# Swaps in a minibinder against N-acetyltransferase GCN5

The target is N-acetyltransferase GCN5 from Youngiibacter.

Target sequence: MDGYRIVNEPDEGKFFVVTESGERLGEMEYILKDGLITVLHTNLEPVLQGTGMGQKLVDNVADFARDNNFKVNASCFYARKVLAKHADRYADILGPEVEATL

Starting minibinder: SEAEERLSDAFDEMAFLPGSVAGFLPQFRRALRRDAEVAKRVLRELAASRGDYESNEGAREFYEAAIVEMRELVREFPALQ

A model of the two together, with the target as the first chain:
């Protein structure tokens, strides 16, 4: 079955959603400074919208933060909404900007 | 519930990334047919959460149109069977 995978490219500061054929259909852009990830932008091509892929991108950022003892802020409206809506799921890695919105 | 969460999460994906109302409505219609009370609860929660969508122009436009259409679908629900 064809699937998508999410790949972190730290040199670009982006997570990508990649098809089996190598096509990039989604991305989440971040910066990392002093142990704090800030999610700046999220994009999904229309075929991926409403499919839960946005949630998977946030989960991948959260796991990256957990693996490295980082925290996650978001200026991206989508990522901020997801982190705040599911704050119990992300409590261990919420940055101050997101916590302030709770 | 998980079903409520999936529908609500799909709404937010479409509102903020952004998608189209026409692209979202089939998912709401399917949810309504599968379990009308779940779909109605999600609509009520979304209607009460207008402020979450106001600071982003695209999300606000999506929200306003989608709420109208979802309310129409709920009102017509018995005829959709």
């Amino acid at each position: 079955m064809d699937g998508y995978r999410i790949v972190n490219e730290p040199d670009e500061g982006k997570f990508f959603v990649v098809t089996e054929s190598g096509e990039r259909l989604g991305e989440m852009e971040y910066i990392l400074k002093d142990g704090l990830i800030t999610v700046l932008h999220t994009n999904l091509e229309p075929v991926l919208q409403g499919t839960g892929m946005g949630q998977k991108l946030v989960d991948n950022v959260a796991d990256f933060a957990r693996d490295n003892n980082f925290k996650v802020n978001a200026s991206c409206f989508y990522a901020r909404k997801v982190l705040a809506k599911h704050a119990d799921r992300y409590a261990d890695i919420l940055g101050p900007e997101v916590e302030a919105t709770l | 519930s998980e079903a409520e969460e999936r529908l609500s999460d799909a709404f937010d994906e479409m509102a903020f990334l952004p998608g189209s109302v026409a692209g979202f409505l089939p998912q709401f219609r399917r949810a309504l047919r599968r379990d009308a009370e779940v779909a109605k609860r999600v609509l009520r929660e979304l209607a009460a959460s207008r402020g979450d969508y106001e600071s982003n122009e695209g999300a606000r436009e999506f929200y306003e149109a989608a709420i109208v259409e979802m309310r129409e679908l709920v009102r017509e629900f018995p005829a959709l069977q």

Every structure and binding effect described here is computed rather than measured.

## Design 1: M14Y

What happens when tyrosine replaces M14 in the binder's first helix?

Prediction: M14Y is predicted to improve binding. Methionine lies against target Q49 and G50. Tyrosine keeps both contacts and adds a hydrogen bond to the Q49 backbone, suggesting that a ring with a polar tip suits this loop. This design becomes the parent sequence.

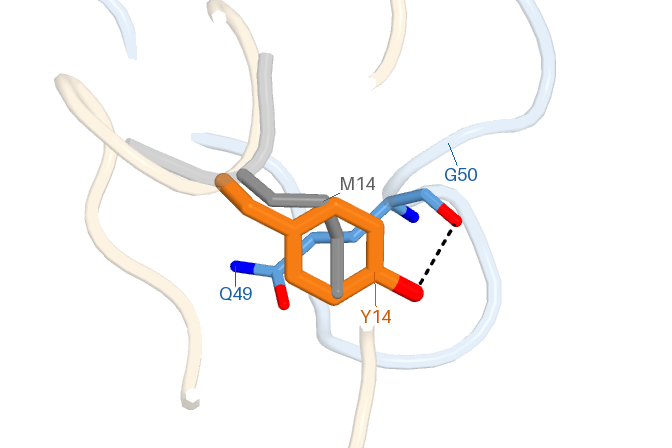
M14Y beside target Q49 and G50, with the old side chain gray, the new one orange and target residues blue. The close-ups each come from a single predicted structure, whose polar contacts are dashed; the discussion ignores those that don't recur across predictions.

## Design 2: S8I + P18G + N56D

How does isoleucine in the first helix fare alongside glycine and aspartate in the loops?

Prediction: S8I + P18G + N56D gives a poorer predicted binder, so the parent sequence stays. Binder position 8 still grazes target K85, and position 56 still meets target F77. Glycine loses proline's backbone hydrogen bond to target Q49, and hydrogen bonds to target H86 and G50 disappear elsewhere. A more flexible loop may contribute, though no swap is isolated.

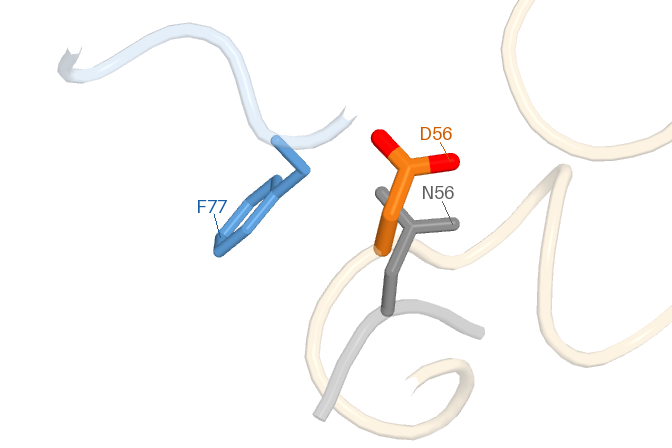
N56D beside target F77.

## Design 3: F16W

Does a larger aromatic side chain in the first helix matter?

Prediction: F16W leaves predicted binding about the same and is not kept. Like phenylalanine, tryptophan rests against target F77, Y78 and K81. Nearby, binder D12 trades its salt bridge with target K81 for packing. The patch appears to accept either ring without rewarding extra size.

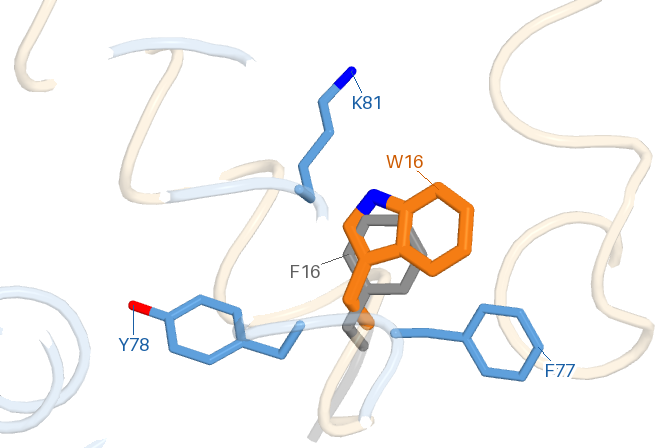
F16W with target F77, Y78 and K81.

## Design 4: E5V + D9S + D12S

What follows from making three acidic positions in the first helix neutral?

Prediction: E5V + D9S + D12S is predicted to impair binding severely and is dropped. In the parent sequence, binder E5 forms a salt bridge with target R89, D9 with target K85, and D12 with target K81 and K85. Valine and serine cannot pair with these positive charges, which may explain why no reliable bound arrangement emerges.

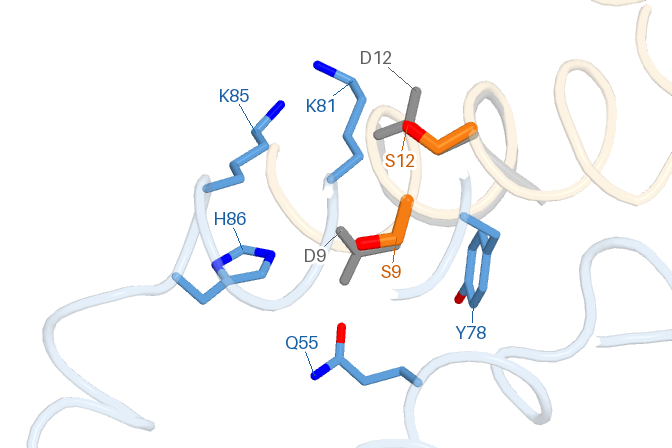
D9S and D12S with target Q55, Y78, K81, K85 and H86.

## Design 5: D12N + L17I

What comes of two conservative swaps, in the first helix and the following loop?

Prediction: With D12N + L17I, predicted binding weakens, and neither swap is kept. Asparagine touches target K81 but lacks aspartate's salt bridges to K81 and K85, and binder D52 and Y53 also lose K81. Isoleucine retains leucine's contacts with target T42, L44 and Y78, adding N43 and a backbone hydrogen bond to Q49. The missing charge therefore seems the likelier cause.

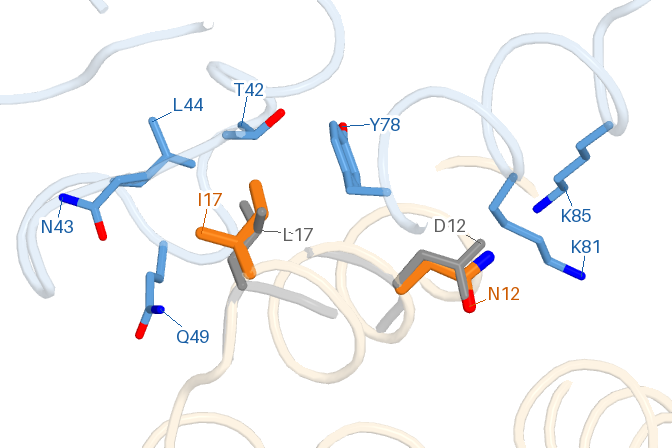
L17I and D12N with target residues including T42, L44, Y78, K81 and K85.

## Design 6: S8Y + D9Y + E13W

How does the interface respond to more aromatic rings along the first helix?

Prediction: S8Y + D9Y + E13W makes a far poorer predicted binder and is set aside. Binder D9 had engaged target K85 and H86, while binder E13 hydrogen-bonded to the target backbone at G50, G52 and G54. The new design cannot be placed with confidence. Lost charge and added bulk are both plausible reasons.

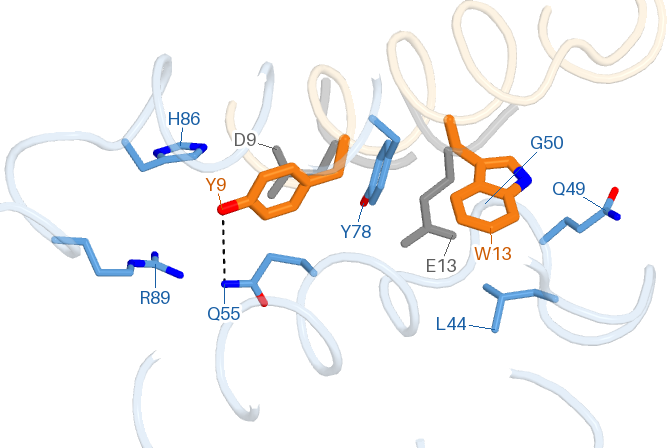
E13W and D9Y with target residues including L44, Q49, G50, Y78 and H86.

## Design 7: L17F + N56D

What do phenylalanine and aspartate do at these two loop positions?

Prediction: L17F + N56D is a better predicted binder and becomes the parent sequence. Phenylalanine keeps leucine's contacts with target T42, L44 and Y78 and also reaches N43, while binder position 56 stays against target F77. Binder E13 gains packing with target L44 and Q49, although binder P18 loses its backbone hydrogen bond. The ring may fill this partly hydrophobic patch more fully, but the swaps' effects cannot be separated.

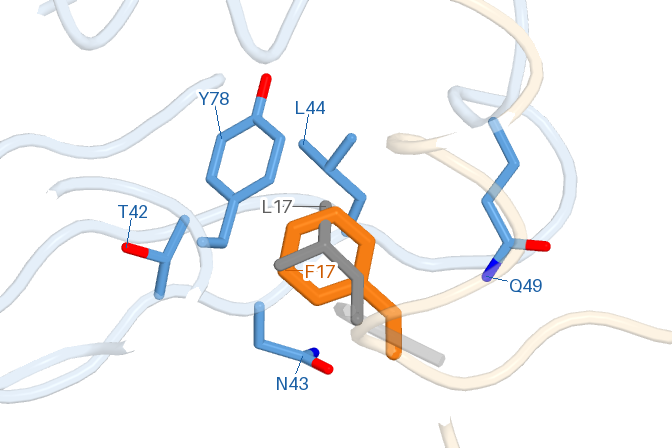
L17F with target T42, N43, L44, Q49 and Y78.

## Design 8: D12P + Y53E

What if proline enters the first helix and glutamate the third?

Prediction: D12P + Y53E is predicted to impair binding greatly, leaving the parent sequence in place. Binder D12 had formed salt bridges with target K81 and K85, and binder Y53 a hydrogen bond with K81. The resulting complex is too uncertain to assign contacts. Proline removes a charge and lacks the backbone NH that a helix uses, so it may also distort the fold.

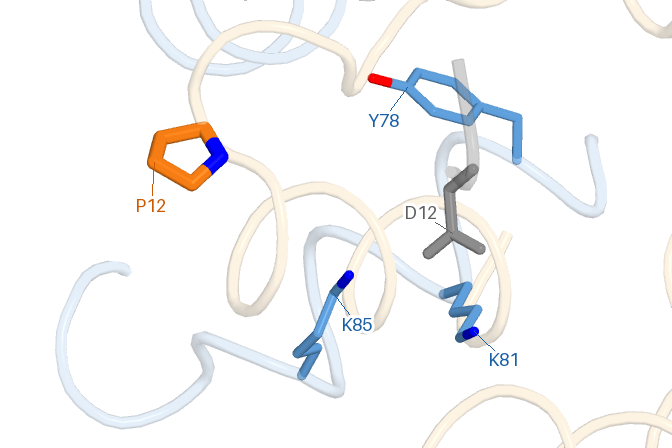
D12P, laid onto the earlier design's pose, with target Y78, K81 and K85.

## Design 9: P18K + R30E + R34E

Does changing charges in a loop and the second helix have an effect?

Prediction: P18K + R30E + R34E improves predicted binding, and all three swaps join the parent sequence. Lysine, like proline, only brushes target Q49, and binder positions 30 and 34 make no lasting target contact before or after. Elsewhere, binder F17 gains a backbone hydrogen bond to target Q49, while binder E13 loses some packing. Direct contacts do not explain the gain, though a more negative binder might complement the target's basic helix.

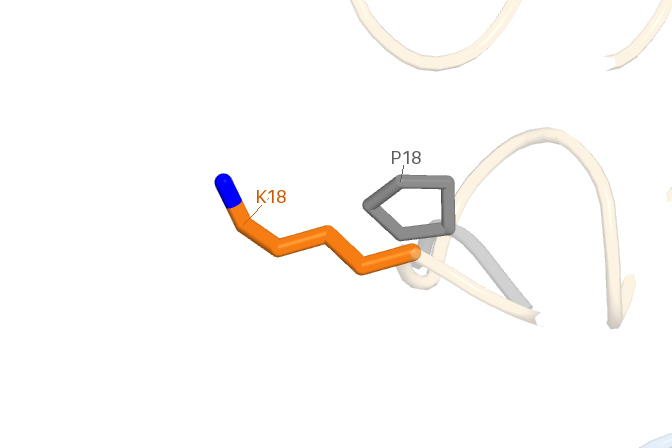
P18K, with no target residue near enough to be drawn.

## Design 10: E13N + D56E

What results from a shorter, neutral side chain in the first helix and a longer acid in a loop?

Prediction: E13N + D56E yields a much poorer predicted binder and is discarded. Binder E13 hydrogen-bonds to the target backbone from G50 through G54, whereas asparagine reaches only G54. Binder position 56 still touches target F77. The loss probably comes from position 13, since a carboxylate suits the exposed backbone NH groups where a loop turns into a helix.

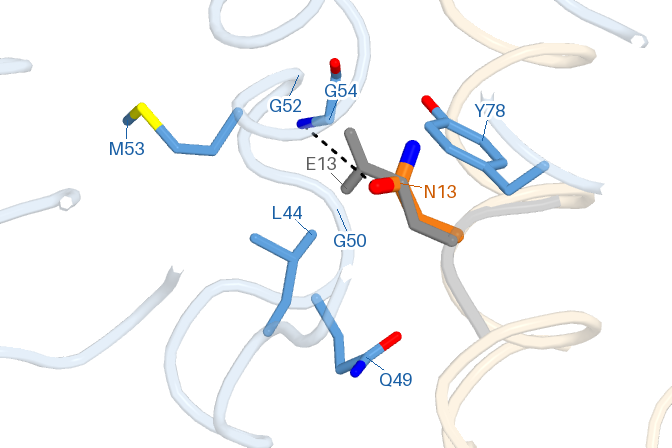
E13N with target residues including L44, G50, G52, M53 and G54.

## Design 11: F17L + D52R

How does restoring the loop's leucine combine with a charge reversal in the third helix?

Prediction: Predicted binding falls sharply with F17L + D52R, and the parent sequence stands. Leucine gives up target N43. Arginine replaces aspartate's packing and salt bridge at target K81 with a backbone hydrogen bond, and binder D12 and Y53 lose their polar links to that lysine. A positive charge here plausibly unsettles the whole cluster.

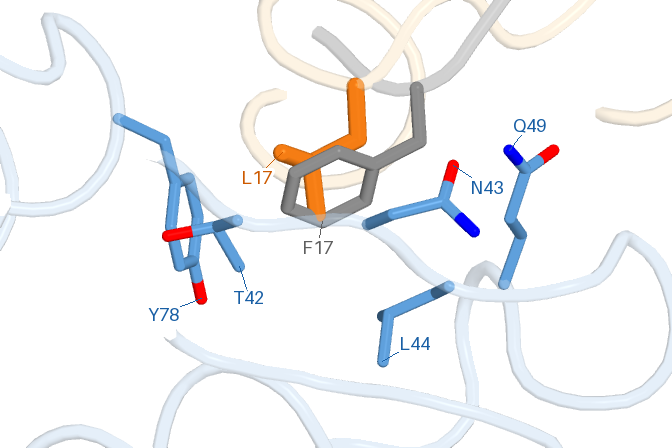
F17L with target T42, N43, L44, Q49 and Y78.

## Design 12: A10L

What happens when an alanine in the first helix grows into leucine?

Prediction: A10L alone is predicted to impair binding strongly and is not kept. Either side chain touches target G50. With leucine, however, binder E13 loses its packing against target L44 and its hydrogen bond to the T51 backbone, and binder Y14 loses its bond to the target Q49 backbone. The extra bulk probably keeps the helix from sitting snugly against the loop.

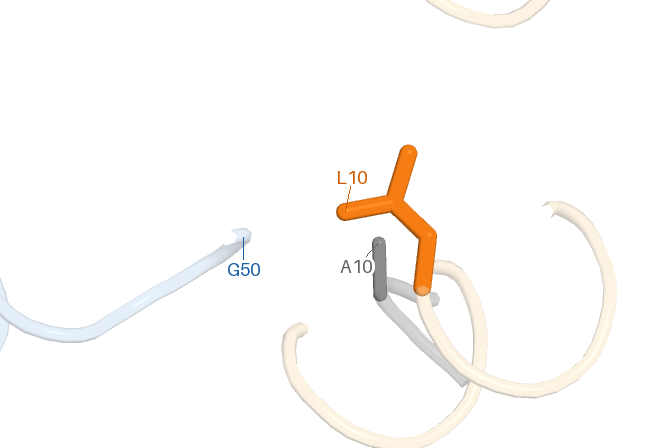
A10L beside target G50.

## Design 13: A10L + D12I

Does the picture change when isoleucine joins that leucine in the first helix?

Prediction: A10L + D12I is also a far poorer predicted binder than the parent sequence and is dropped. Isoleucine lies against target Y78, K81 and K85 but cannot form aspartate's salt bridges. Leucine still meets target G50, and binder E13 again loses contacts. Hydrophobic packing on the lysines does not appear to compensate.

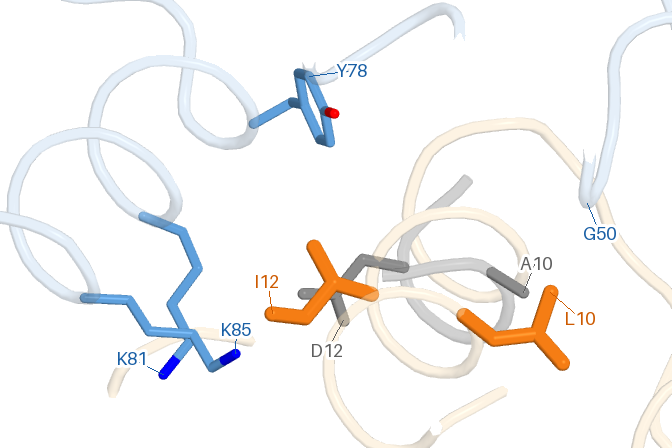
D12I and A10L with target G50, Y78, K81 and K85.

## Design 14: E5Q + D9F + F16I

What if the first helix exchanges two acids for glutamine and phenylalanine, and a ring for isoleucine?

Prediction: E5Q + D9F + F16I brings a large drop in predicted binding and is rejected. Binder Q5 keeps target H86 but loses the R89 salt bridge. Binder F9 trades a salt bridge to target K85 for packing against Q55, V82 and H86. Binder I16 holds target F77 and Y78 but no longer K81. The new packing seems a poor substitute for charge pairing, although no single swap can be blamed.

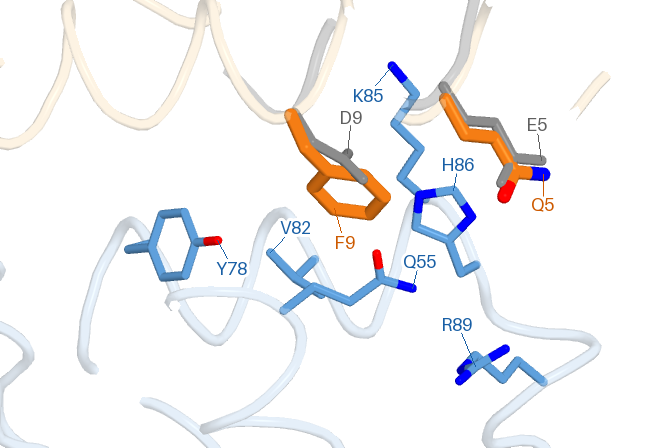
D9F and E5Q with target residues including Q55, V82, K85, H86 and R89.

## Design 15: E5D + F17L + D56E

How do changes in size fare in the first helix and loops when every charge is preserved?

Prediction: E5D + F17L + D56E is predicted to impair binding, so the parent sequence remains. Binder D5 loses glutamate's contacts with target H86 and R89, and leucine again misses target N43. Binder E56 stays on target F77. Reach may therefore matter as well as charge.

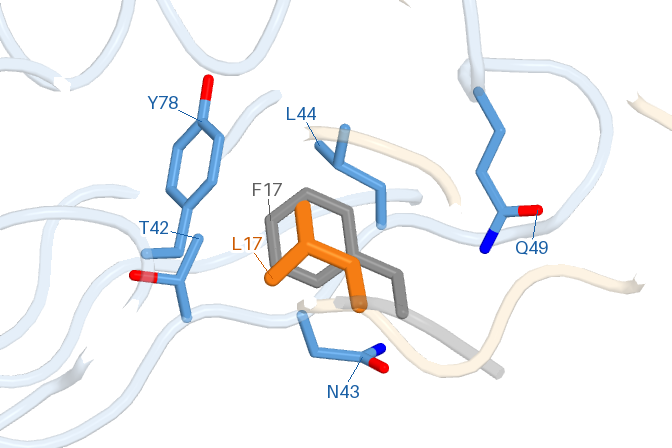
F17L beside target T42, N43, L44, Q49 and Y78.

## Design 16: E13N + Y53F

What comes of asparagine in the first helix together with removing a hydroxyl from the third?

Prediction: E13N + Y53F produces a much poorer predicted binder, which is not carried forward. No dependable binding geometry is found. Asparagine lacks the length and charge that binder E13 brings to the target's G50 to G54 backbone, and phenylalanine lacks tyrosine's hydroxyl for hydrogen bonding to target K81. Both losses may contribute.

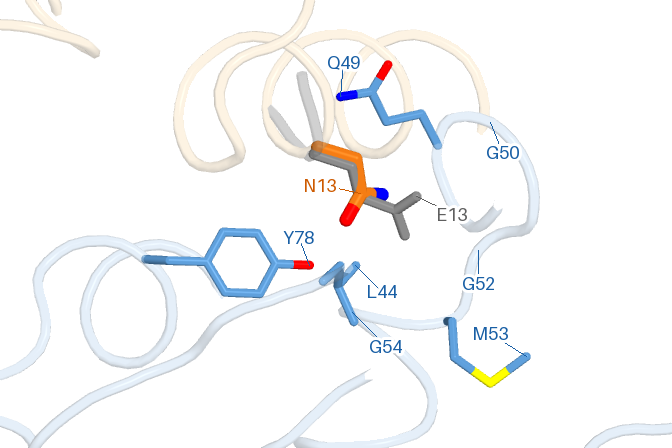
E13N beside target residues including Q49, G50, G52, G54 and Y78.

## Design 17: S8F + E13V + F17Y

How do two hydrophobic swaps in the first helix fare with tyrosine in the next loop?

Prediction: S8F + E13V + F17Y is predicted to impair binding severely and is set aside. Its position on the target is uncertain. Binder S8 had hardly reached target K85, while binder F17 covered target T42, N43, L44 and Y78. Valine's side chain cannot make glutamate's hydrogen bonds to the target backbone, so E13V is a likely contributor.

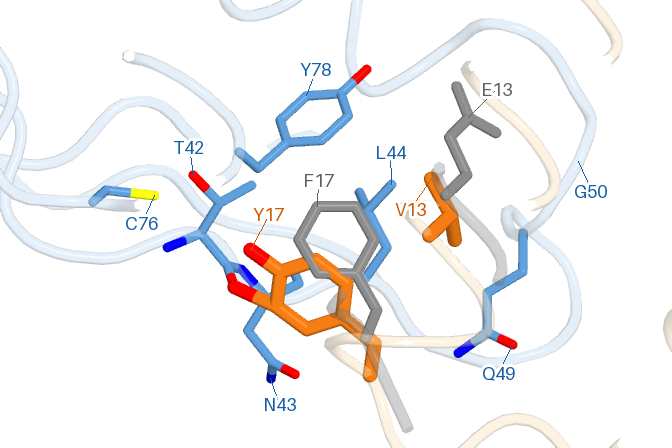
E13V and F17Y with target residues including T42, L44, G50, C76 and Y78.

## Design 18: Y14N + F17T

What happens when small polar residues replace rings in the first helix and its adjoining loop?

Prediction: Y14N + F17T is a poorer predicted binder and is not kept. Asparagine only skims target Q49 and G50, losing tyrosine's hydrogen bond. Threonine retains target T42, N43 and L44 and adds a hydrogen bond to Q49, but loses Y78. The added polar contact apparently does not make up for the missing rings.

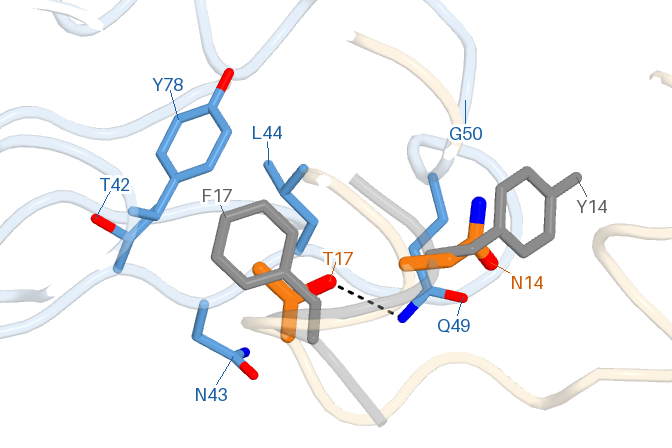
F17T and Y14N with target T42, N43, L44, Q49, G50 and Y78.

## The final sequence: M14Y + L17F + P18K + R30E + R34E + N56D

Design 9 is the best overall and a far better predicted binder than the starting minibinder.

Final sequence: SEAEERLSDAFDEYAFFKGSVAGFLPQFREALREDAEVAKRVLRELAASRGDYESDEGAREFYEAAIVEMRELVREFPALQ

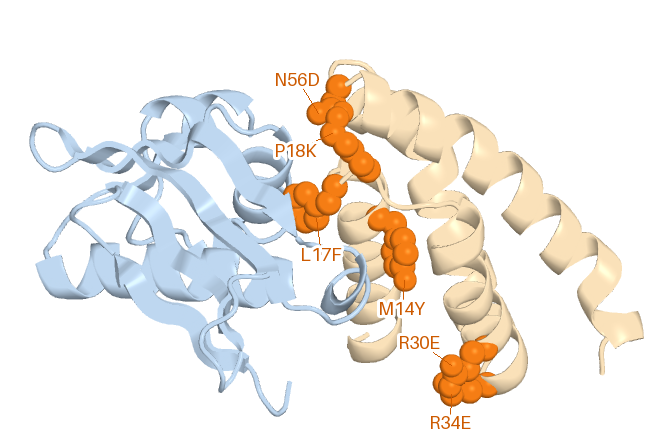
The final complex, with the target pale blue, the binder pale orange and side chains that differ from the start as orange spheres.

## What this target wants from a binder

At the target's glycine-rich stretch from G50 to G54, the predictions favor glutamate at binder position 13, hydrogen-bonded to the backbone. Every design replacing it is a far poorer predicted binder, although each carries other swaps too. Beside it, they favor a small alanine at binder position 10 and tyrosine at 14, both supported by single swaps.

Along the target's basic face, they favor acids: binder E5 for target R89, binder D9 and D12 for target K85, and binder D12 and D52 for target K81, to which binder Y53 adds a hydrogen bond.

Aromatic rings suit the more hydrophobic patches. Phenylalanine or tryptophan at binder position 16 covers target F77 and Y78, and binder F17 spans target T42, N43, L44 and Y78. The gain with F17 is shared with binder D56, which rests on target F77. Binder K18, E30 and E34 are favored as a group, with little direct contact.

The predictions argue against bulk at binder position 10, replacing E13, neutralizing or reversing the interface acids, proline within the first helix, and shrinking the aromatic side chains. Apart from the first, these cautions rest on swaps made in combination.